# Designing a minibinder for a Gryllotalpicola N-acetyltransferase

Target sequence: MDDSDTTVRDTGSRYLIAIGATDAGFLEYLDQGPRRVFLHTEVSPEFGGRGLAGQLVRAALDDVRAQGKRLVNFCPYVAGFLEKNHEWDELIDRPTPAVLEAVRAYSDR

Starting binder sequence: QGVVDEADVIRVLVDKARRTRYGERHKRMIRRAARDRDAVVARLARAAIRLARERGLSEEDILRLLAYVYTYYRQYIRRRR

Backbone model:
């Protein structure tokens, strides 16, 4: 498959996946100390069936490792992905009270 | 302290479900939850639904909530590290 025009970039609160100039989906996160907390993943329906959600999640997980962070995941798609793909298992932390408070505070915005 | 109370997790997930308005890949996780016979799933689901109704979440929000609750169960209760 030729994915040369597919890119993933980090905005500081989302990983965005694009095909050329067109945004196709995102993975939303927040940071709490050493932990990057994955909140929500979405790929636009018109881009479904191309494996973009998997590409987005792989890129995001690779970046968490590269940043020296740990992962706390609340995103259903990512949970399903991690059940089938164990390369990133060492990153996974359980939620802490501080993470829960950060998620609660984020949800109030 | 590093250990979270399940009640606190449920409260946070209810707040999250209320705020999430757009489509996501919840459907597969909801179907998995509906087929899982583990008593822990039923217990978590009942607690989450009770709180959601107290907080006035719509039926659509409750479905998203159940996907989040089951995600937590799969990721952190059932999953072994």
């Amino acid at each position: 498959m030729d994915d040369s025009d597919t890119t993933v970039r980090d905005t500081g609160s989302r990983y965005l996946i694009a095909i050329g100039a067109t945004d196709a989906g995102f993975l939303e996160y927040l940071d709490q100390g050493p932990r990057r907390v994955f909140l929500h993943t979405e790929v636009s329906p018109e881009f479904g069936g191309r494996g973009l959600a998997g590409q987005l999640v792989r890129a995001a997980l690779d970046d968490v490792r590269a940043q020296g962070k740990r992962l706390v995941n609340f995103c259903p798609y990512v949970a399903g992905f991690l059940e089938k793909n164990h390369e990133w298992d060492e990153l996974i932390d359980r939620p802490t009270p501080a993470v829960l408070e950060a998620v609660r505070a984020y949800s109030d915005r | 302290q590093g250990v979270v109370d399940e009640a606190d997790v449920i409260r946070v997930l209810v707040d999250k479900a209320r705020r999430t308005r757009y489509g996501e890949r919840h459907k597969r996780m909801i179907r998995r939850a509906a087929r899982d016979r583990d008593a822990v799933v039923a217990r978590l689901a009942r607690a989450a639904i009770r709180l959601a109704r107290e907080r006035g979440l719509s039926e659509e929000d409750i479905l998203r909530l159940l996907a989040y609750v089951y995600t937590y169960y799969r990721q952190y209760i059932r999953r072994r590290r």

All structures and binding effects described here are computed, and none has been measured.

## E24L and Y72K

Problem: Determine whether the E24L/Y72K variant is predicted to retain, exceed or fall short of the binding of the running best, initially the starting binder.

Solution: It falls far short in the prediction and is set aside. Binder E24, in helix 2, originally hydrogen-bonds to target H40, while binder Y72, in helix 4, rests against target P95. Leucine cannot make that bond, and lysine lacks a ring to lay against proline. Either could matter, but the variant has no reliable modelled pose to inspect.

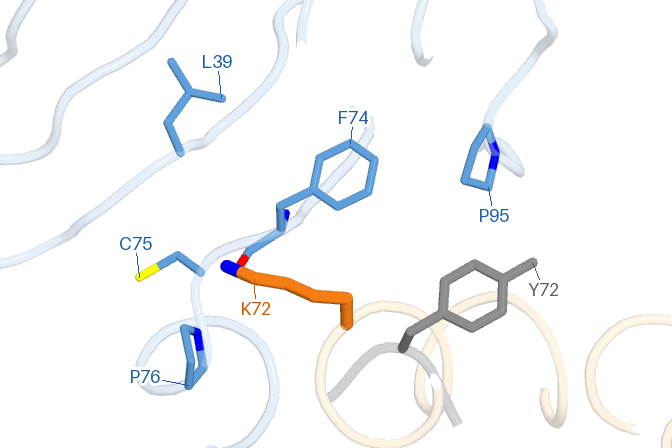
Y72K near target F74, P76 and P95, with the old side chain gray, the new one orange and target residues blue. Throughout, dashed lines are the polar contacts of just the one model drawn; the text counts only contacts that most of the models share.

## G2L and Y72Q

Problem: State how G2L and Y72Q alter the predicted interaction between binder and target.

Solution: The predicted interaction is greatly diminished, and the binder cannot be placed with confidence. Binder G2, in the N-terminal loop, only grazes target P95, T96 and P97 beforehand. Both variants that replace binder Y72 fare badly, suggesting that its ring matters at target P95, although each includes another change.

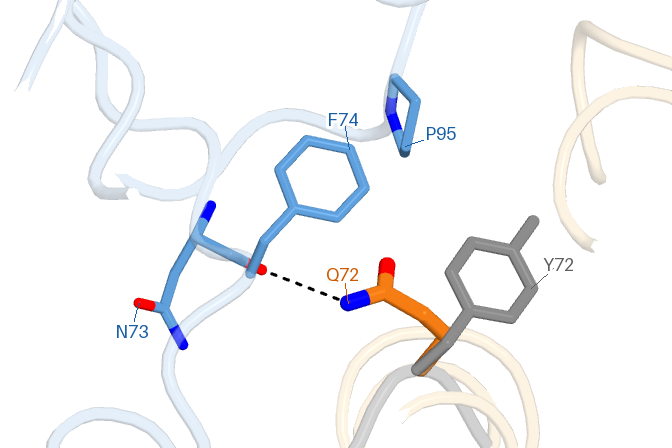
Y72Q with target N73, F74 and P95.

## Y68F and Q75K

Problem: Is predicted binding lost with Y68F and Q75K?

Solution: Yes, predicted binding declines sharply, with no dependable pose. In the starting helix 4, binder Y68 lies against target P76 and binder Q75 hydrogen-bonds to target N73. Phenylalanine keeps the ring and drops only the hydroxyl. Lysine brings a charge near hydrophobic target L82 and I92, which may be the costlier change.

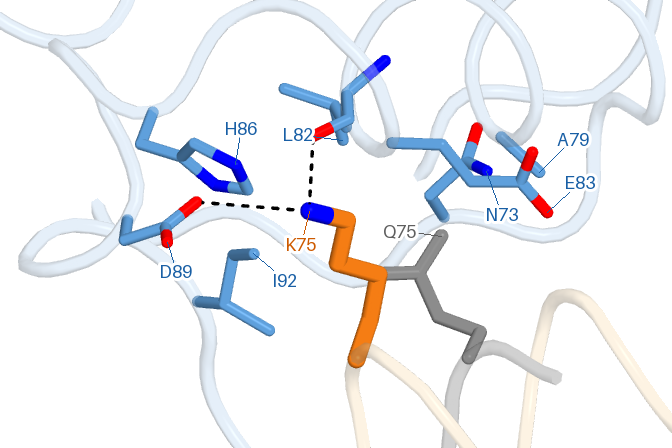
Q75K with target N73, A79, L82 and I92.

## R74E and Q75M

Problem: Might the R74E/Q75M variant be expected to bind the target more poorly?

Solution: No; it should bind better, and it becomes the running best. Binder position 75 exchanges its hydrogen bond for methionine packing against target N73, A79, L82 and I92, a largely nonpolar patch suited to a flexible, greasy side chain. Binder E74 puts a like charge beside target E83, where arginine had a salt bridge, but binder R78 now supplies that bridge. Methionine is the likelier source of the gain, though it is not tested alone.

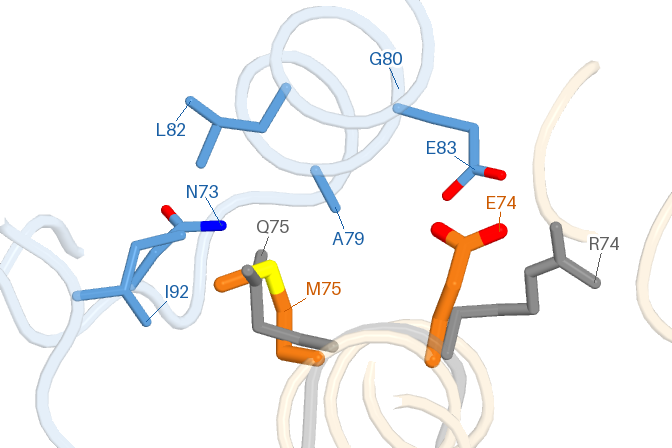
Q75M and R74E with target N73, A79, L82, E83 and I92.

## K16L and G23M

Problem: Determine whether the K16L/G23M variant is predicted to retain, exceed or fall short of the binding of the running best.

Solution: It retains about the same predicted binding and is not adopted. Binder K16, in helix 1, touches target L39 and hydrogen-bonds to its backbone. Leucine gives up the bond but packs against target L39, F74 and V103, perhaps an even trade. Binder loop position 23 makes no lasting contact before or after.

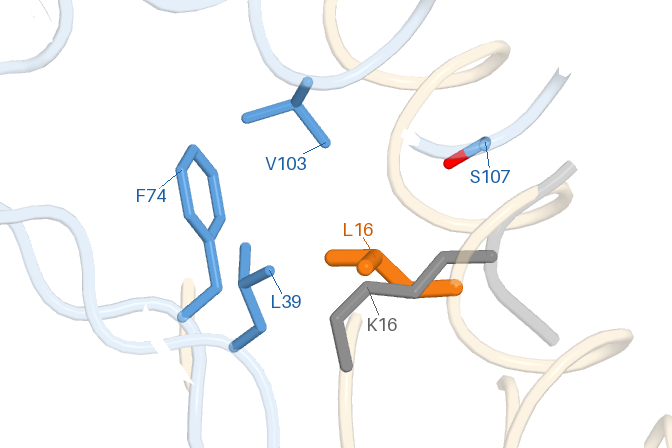
K16L with target L39, F74, V103 and S107.

## Q1M and M75G

Problem: State how Q1M and M75G alter the predicted interaction.

Solution: It is severely weakened in the prediction, which settles on no trustworthy pose. Binder Q1 only brushes target P97 in the running best, so suspicion falls on M75G. Glycine removes the side chain covering target A79, L82 and I92, and it also tends to destabilize helices.

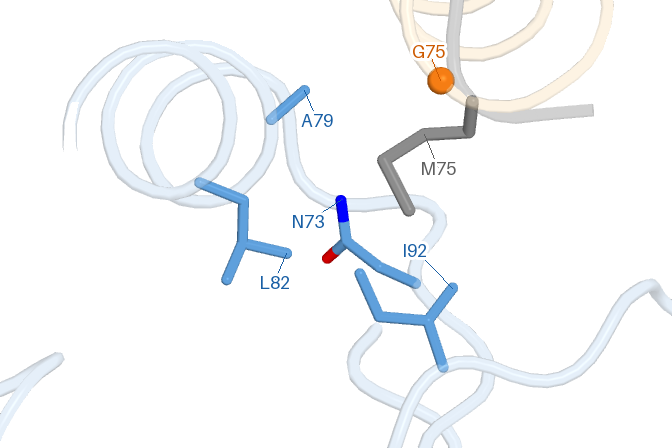
M75G with target N73, A79, L82 and I92.

## V12E and R25F

Problem: Is predicted binding lost with V12E and R25F?

Solution: Yes, predicted binding declines. Binder V12, in helix 1, sits against target L100 and V103. Glutamate keeps L100 and forms a salt bridge with target R104, but leaves V103, and binder V9, L13 and K16 lose packing too. In helix 2, binder F25 keeps arginine's contact with target Y77 and adds T41. The new contacts seemingly cannot repay the disturbed hydrophobic face of helix 1.

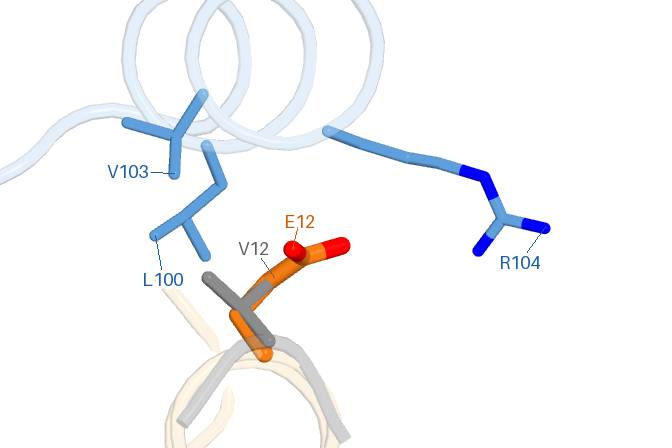
V12E with target L100, V103 and R104.

## T71A and M75F

Problem: Might the T71A/M75F variant be expected to bind more poorly?

Solution: Yes, much poorer binding is expected. Binder T71, in helix 4, touches target F74 and P76, whereas alanine reaches only P76. Binder F75 meets the same target residues as methionine, yet binder H26 and M29 come away from target P76. The rigid ring may shift the binder, or the smaller alanine may leave a gap; this pair cannot separate the two.

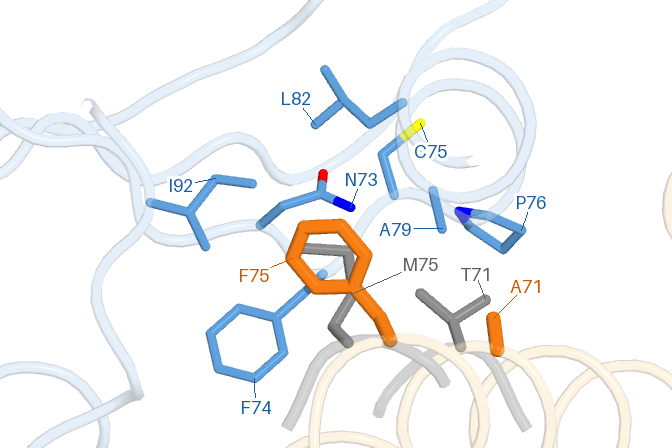
M75F and T71A with target F74, P76, A79, L82 and I92.

## L13V and T71I

Problem: Determine whether the L13V/T71I variant is predicted to retain, exceed or fall short of the binding of the running best.

Solution: It falls well short, with no convincing modelled pose. In the running best, binder L13 and T71 both touch target F74, from helices 1 and 4. Valine shortens one side chain, while isoleucine enlarges the other and removes its hydroxyl. The fit around target F74 may tolerate little reshaping.

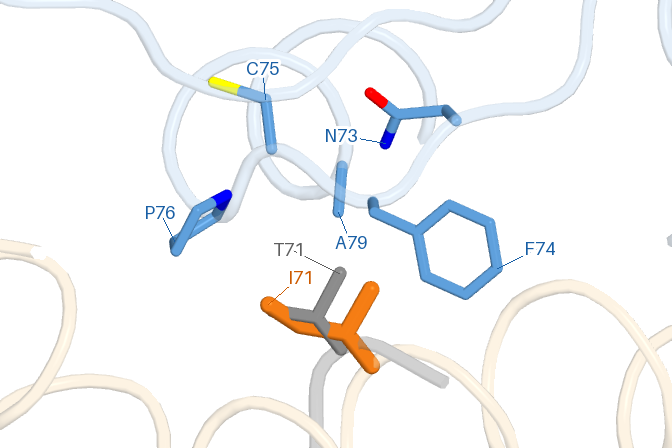
T71I with target N73, F74, C75 and P76.

## R25N and E74K

Problem: State how R25N and E74K alter the predicted interaction.

Solution: They leave it essentially unaltered, so the running best stands. Binder N25 touches target Y77 just as arginine does. Binder K74 replaces the like-charge pairing with a salt bridge to target E83. That this brings no evident gain suggests that charge at binder position 74 counts for little, perhaps because binder R78 already pairs with E83.

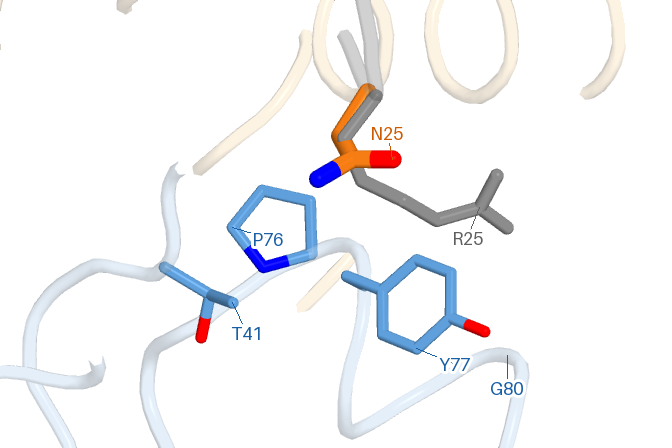
R25N with target T41, P76, Y77 and G80.

## T20Y and R25S

Problem: Is predicted binding lost with T20Y and R25S?

Solution: No, predicted binding is gained, and both changes are carried forward. Binder T20, in the loop after helix 1, touches only target H40. Tyrosine spreads across target E28, L39 and H40 and hydrogen-bonds to E28, so both ring and hydroxyl find partners on these strands. Binder S25 keeps the contact with target Y77, making tyrosine the more plausible contributor.

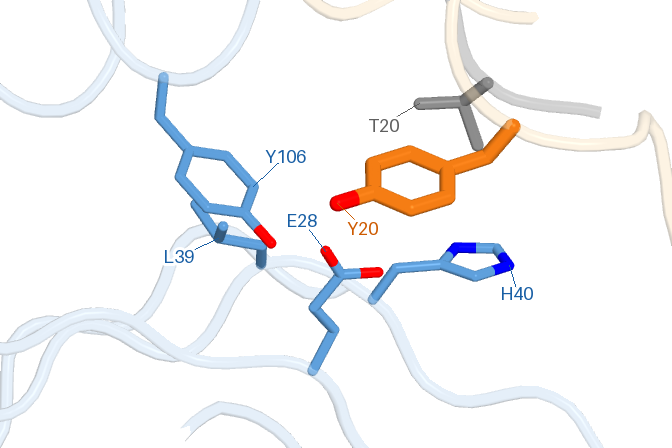
T20Y with target E28, L39, H40 and Y106.

## R11E and M29F

Problem: Might the R11E/M29F variant be expected to bind more poorly?

Solution: Yes, poorer binding is expected. Binder R11, in helix 1, has no stable partner, while glutamate forms a salt bridge with target R104. Binder M29, in helix 2, rests on target P76, and phenylalanine extends to A79 and G80. Meanwhile, binder V9 and K16 lose packing on target L100 and L39, respectively. The ring may be too bulky here, but the contacts alone do not settle the cause.

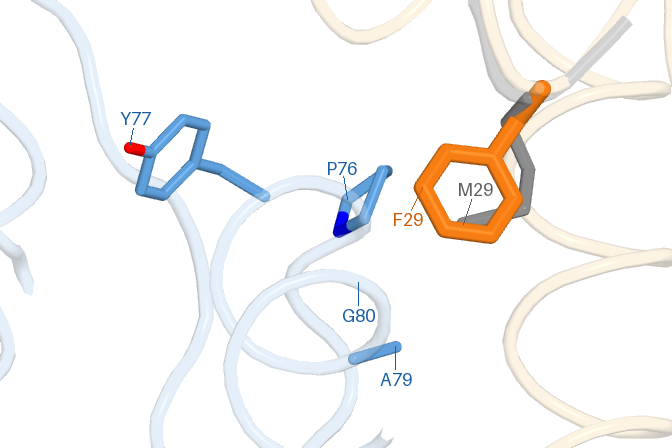
M29F with target P76, Y77, A79 and G80.

## R11E and G23M

Problem: Determine whether the R11E/G23M variant is predicted to retain, exceed or fall short of the binding of the running best.

Solution: It retains similar predicted binding and is not kept. Binder E11 again pairs with target R104, and binder M23 touches target E42, where glycine had no steady contact. Since R11E is tolerated here, M29F is the likelier cause of the previous decline.

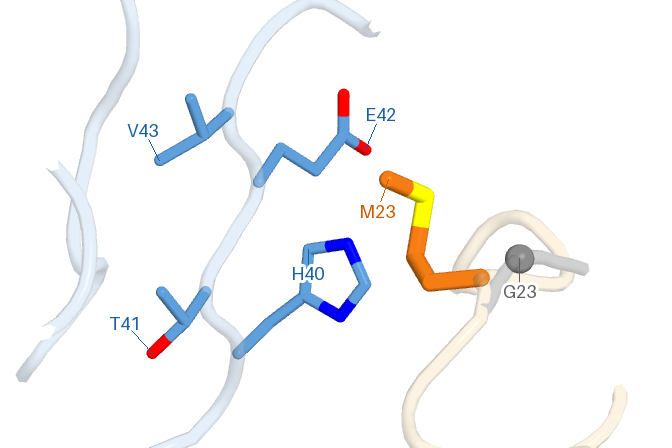
G23M with target H40, T41, E42 and V43.

## D8F and M75S

Problem: State how D8F and M75S alter the predicted interaction.

Solution: The predicted interaction is heavily diminished. Binder F8, in helix 1, packs against target L100, which aspartate scarcely reaches. Binder S75, however, only skims target A79 and abandons N73, L82 and I92, and binder Y20 loses its hydrogen bond to target E28. Small, polar serine probably leaves too much of methionine's patch uncovered.

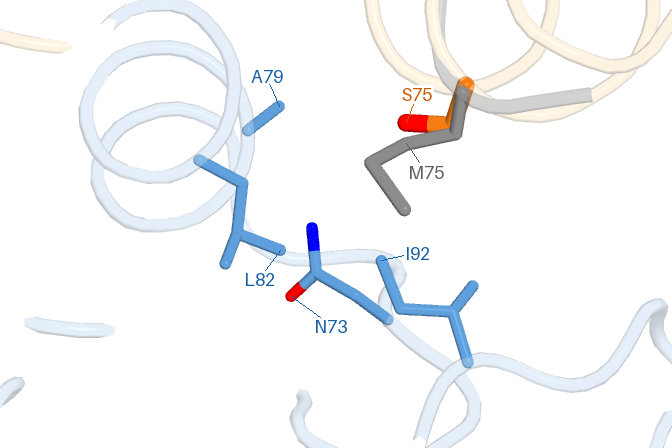
M75S with target N73, A79, L82 and I92.

## V14I and E74L

Problem: Is predicted binding lost with V14I and E74L?

Solution: No, it improves in the prediction, giving a new running best. Binder position 14, in helix 1, has no regular target contact with either residue. Binder L74 packs against target E83 without glutamate's like charge, and binder Y68 gains a hydrogen bond to target H40. Because the variant with lysine at 74 brought no gain, leucine's packing or helix preference may matter more than charge relief. An indirect contribution from V14I remains possible.

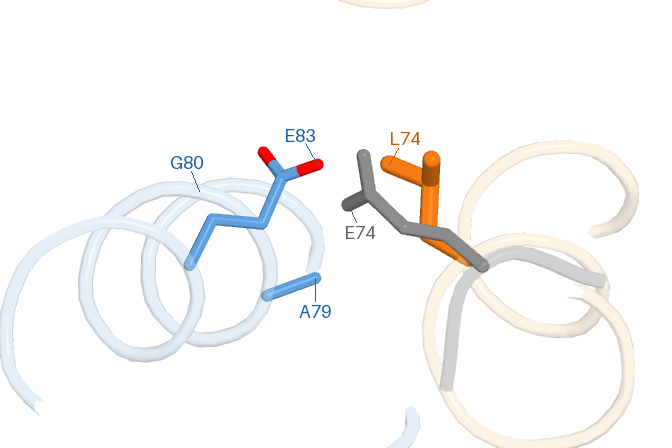
E74L with target A79, G80 and E83.

## D15A and R78Q

Problem: Might the D15A/R78Q variant be expected to bind more poorly?

Solution: No; binding should be similar, and the running best stays. In helix 1, binder A15 removes a negative charge near target D108 and only grazes S107 and D108. In helix 4, binder Q78 gives up arginine's salt bridge with target E83. The effects may cancel, or both may be small.

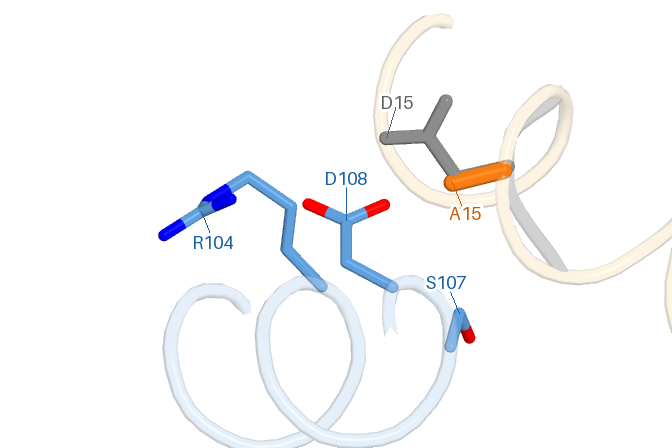
D15A with target R104, S107 and D108.

## R19M and M75K

Problem: Determine whether the R19M/M75K variant is predicted to retain, exceed or fall short of the binding of the running best.

Solution: Its predicted binding falls far short. Binder R19, in helix 1, forms a salt bridge with target E28 and hydrogen-bonds to the backbone of target Y106 and R109. Methionine keeps only the packing against target Y106 and S107. Binder K75 touches just I92 of methionine's target patch, plausibly because its charge suits that surface poorly. Either loss could be responsible.

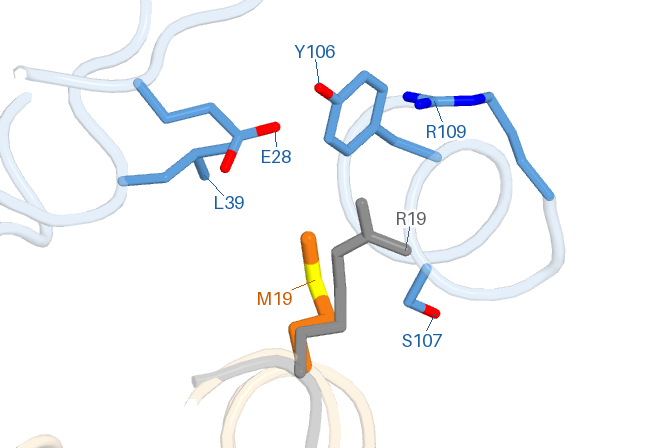
R19M with target E28, Y106, S107 and R109.

## Y20P and R80Y

Problem: State how Y20P and R80Y alter the predicted interaction.

Solution: The predicted interaction is about the same, and neither change is adopted. Binder P20 loses tyrosine's contacts with target E28 and H40, though binder R21 now forms a salt bridge with E28. In helix 4, binder Y80 packs against target R94, where arginine placed a like charge. These gains may offset the loss, so Y20 appears replaceable in this setting.

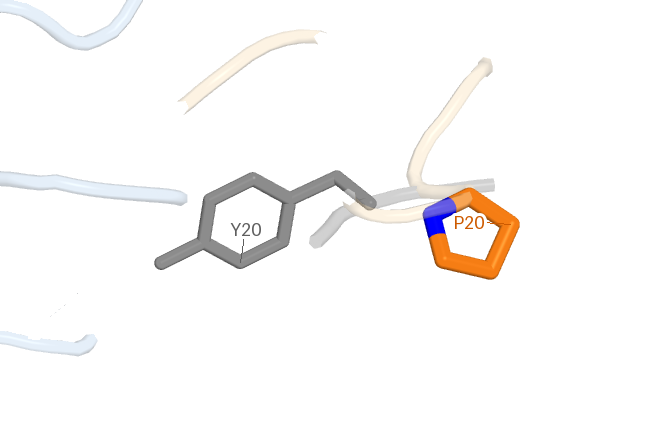
Y20P, with the old binder laid onto the new pose and no target residue close enough to be drawn.

## The overall best design

The best design carries V14I, T20Y, R25S, R74L and Q75M. It is predicted to bind far better than the starting binder, with a confidently modelled interface.

Final sequence: QGVVDEADVIRVLIDKARRYRYGESHKRMIRRAARDRDAVVARLARAAIRLARERGLSEEDILRLLAYVYTYYLMYIRRRR

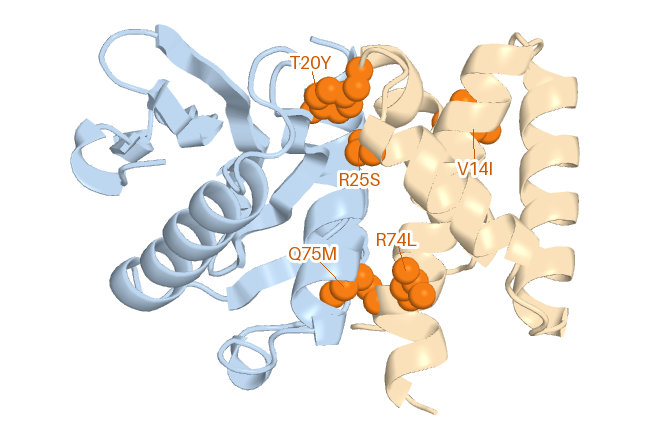
The whole final complex, with the target pale blue, the binder pale orange and side chains that differ from the start as orange spheres.

## What this target wants from a binder

The predictions favor a flexible hydrophobic side chain at binder position 75, covering target N73, A79, L82 and I92. Methionine serves best among those tried; variants introducing glycine, serine, lysine or phenylalanine all fare far worse, though each carries a second change. Elsewhere on helix 4, the predictions favor leucine at 74 against target E83, and keeping binder Y68, T71 and Y72 around target F74, P76 and P95. Binder Y76, never varied, hydrogen-bonds to the target backbone at N73 and R94.

On helix 1, they favor nonpolar binder V12 and L13 against target L100, V103 and F74, with binder R19 reaching target E28 and the C-terminal backbone. Tyrosine at binder position 20 suits target E28 and H40, but seems dispensable when other contacts compensate.

The predictions argue against charge at binder positions 12 and 75, resizing position 71, removing the ring at 72 and adding one at 29. New salt bridges from binder positions 11, 12 and 74 come with no predicted gain, so well-fitted packing appears the more promising route.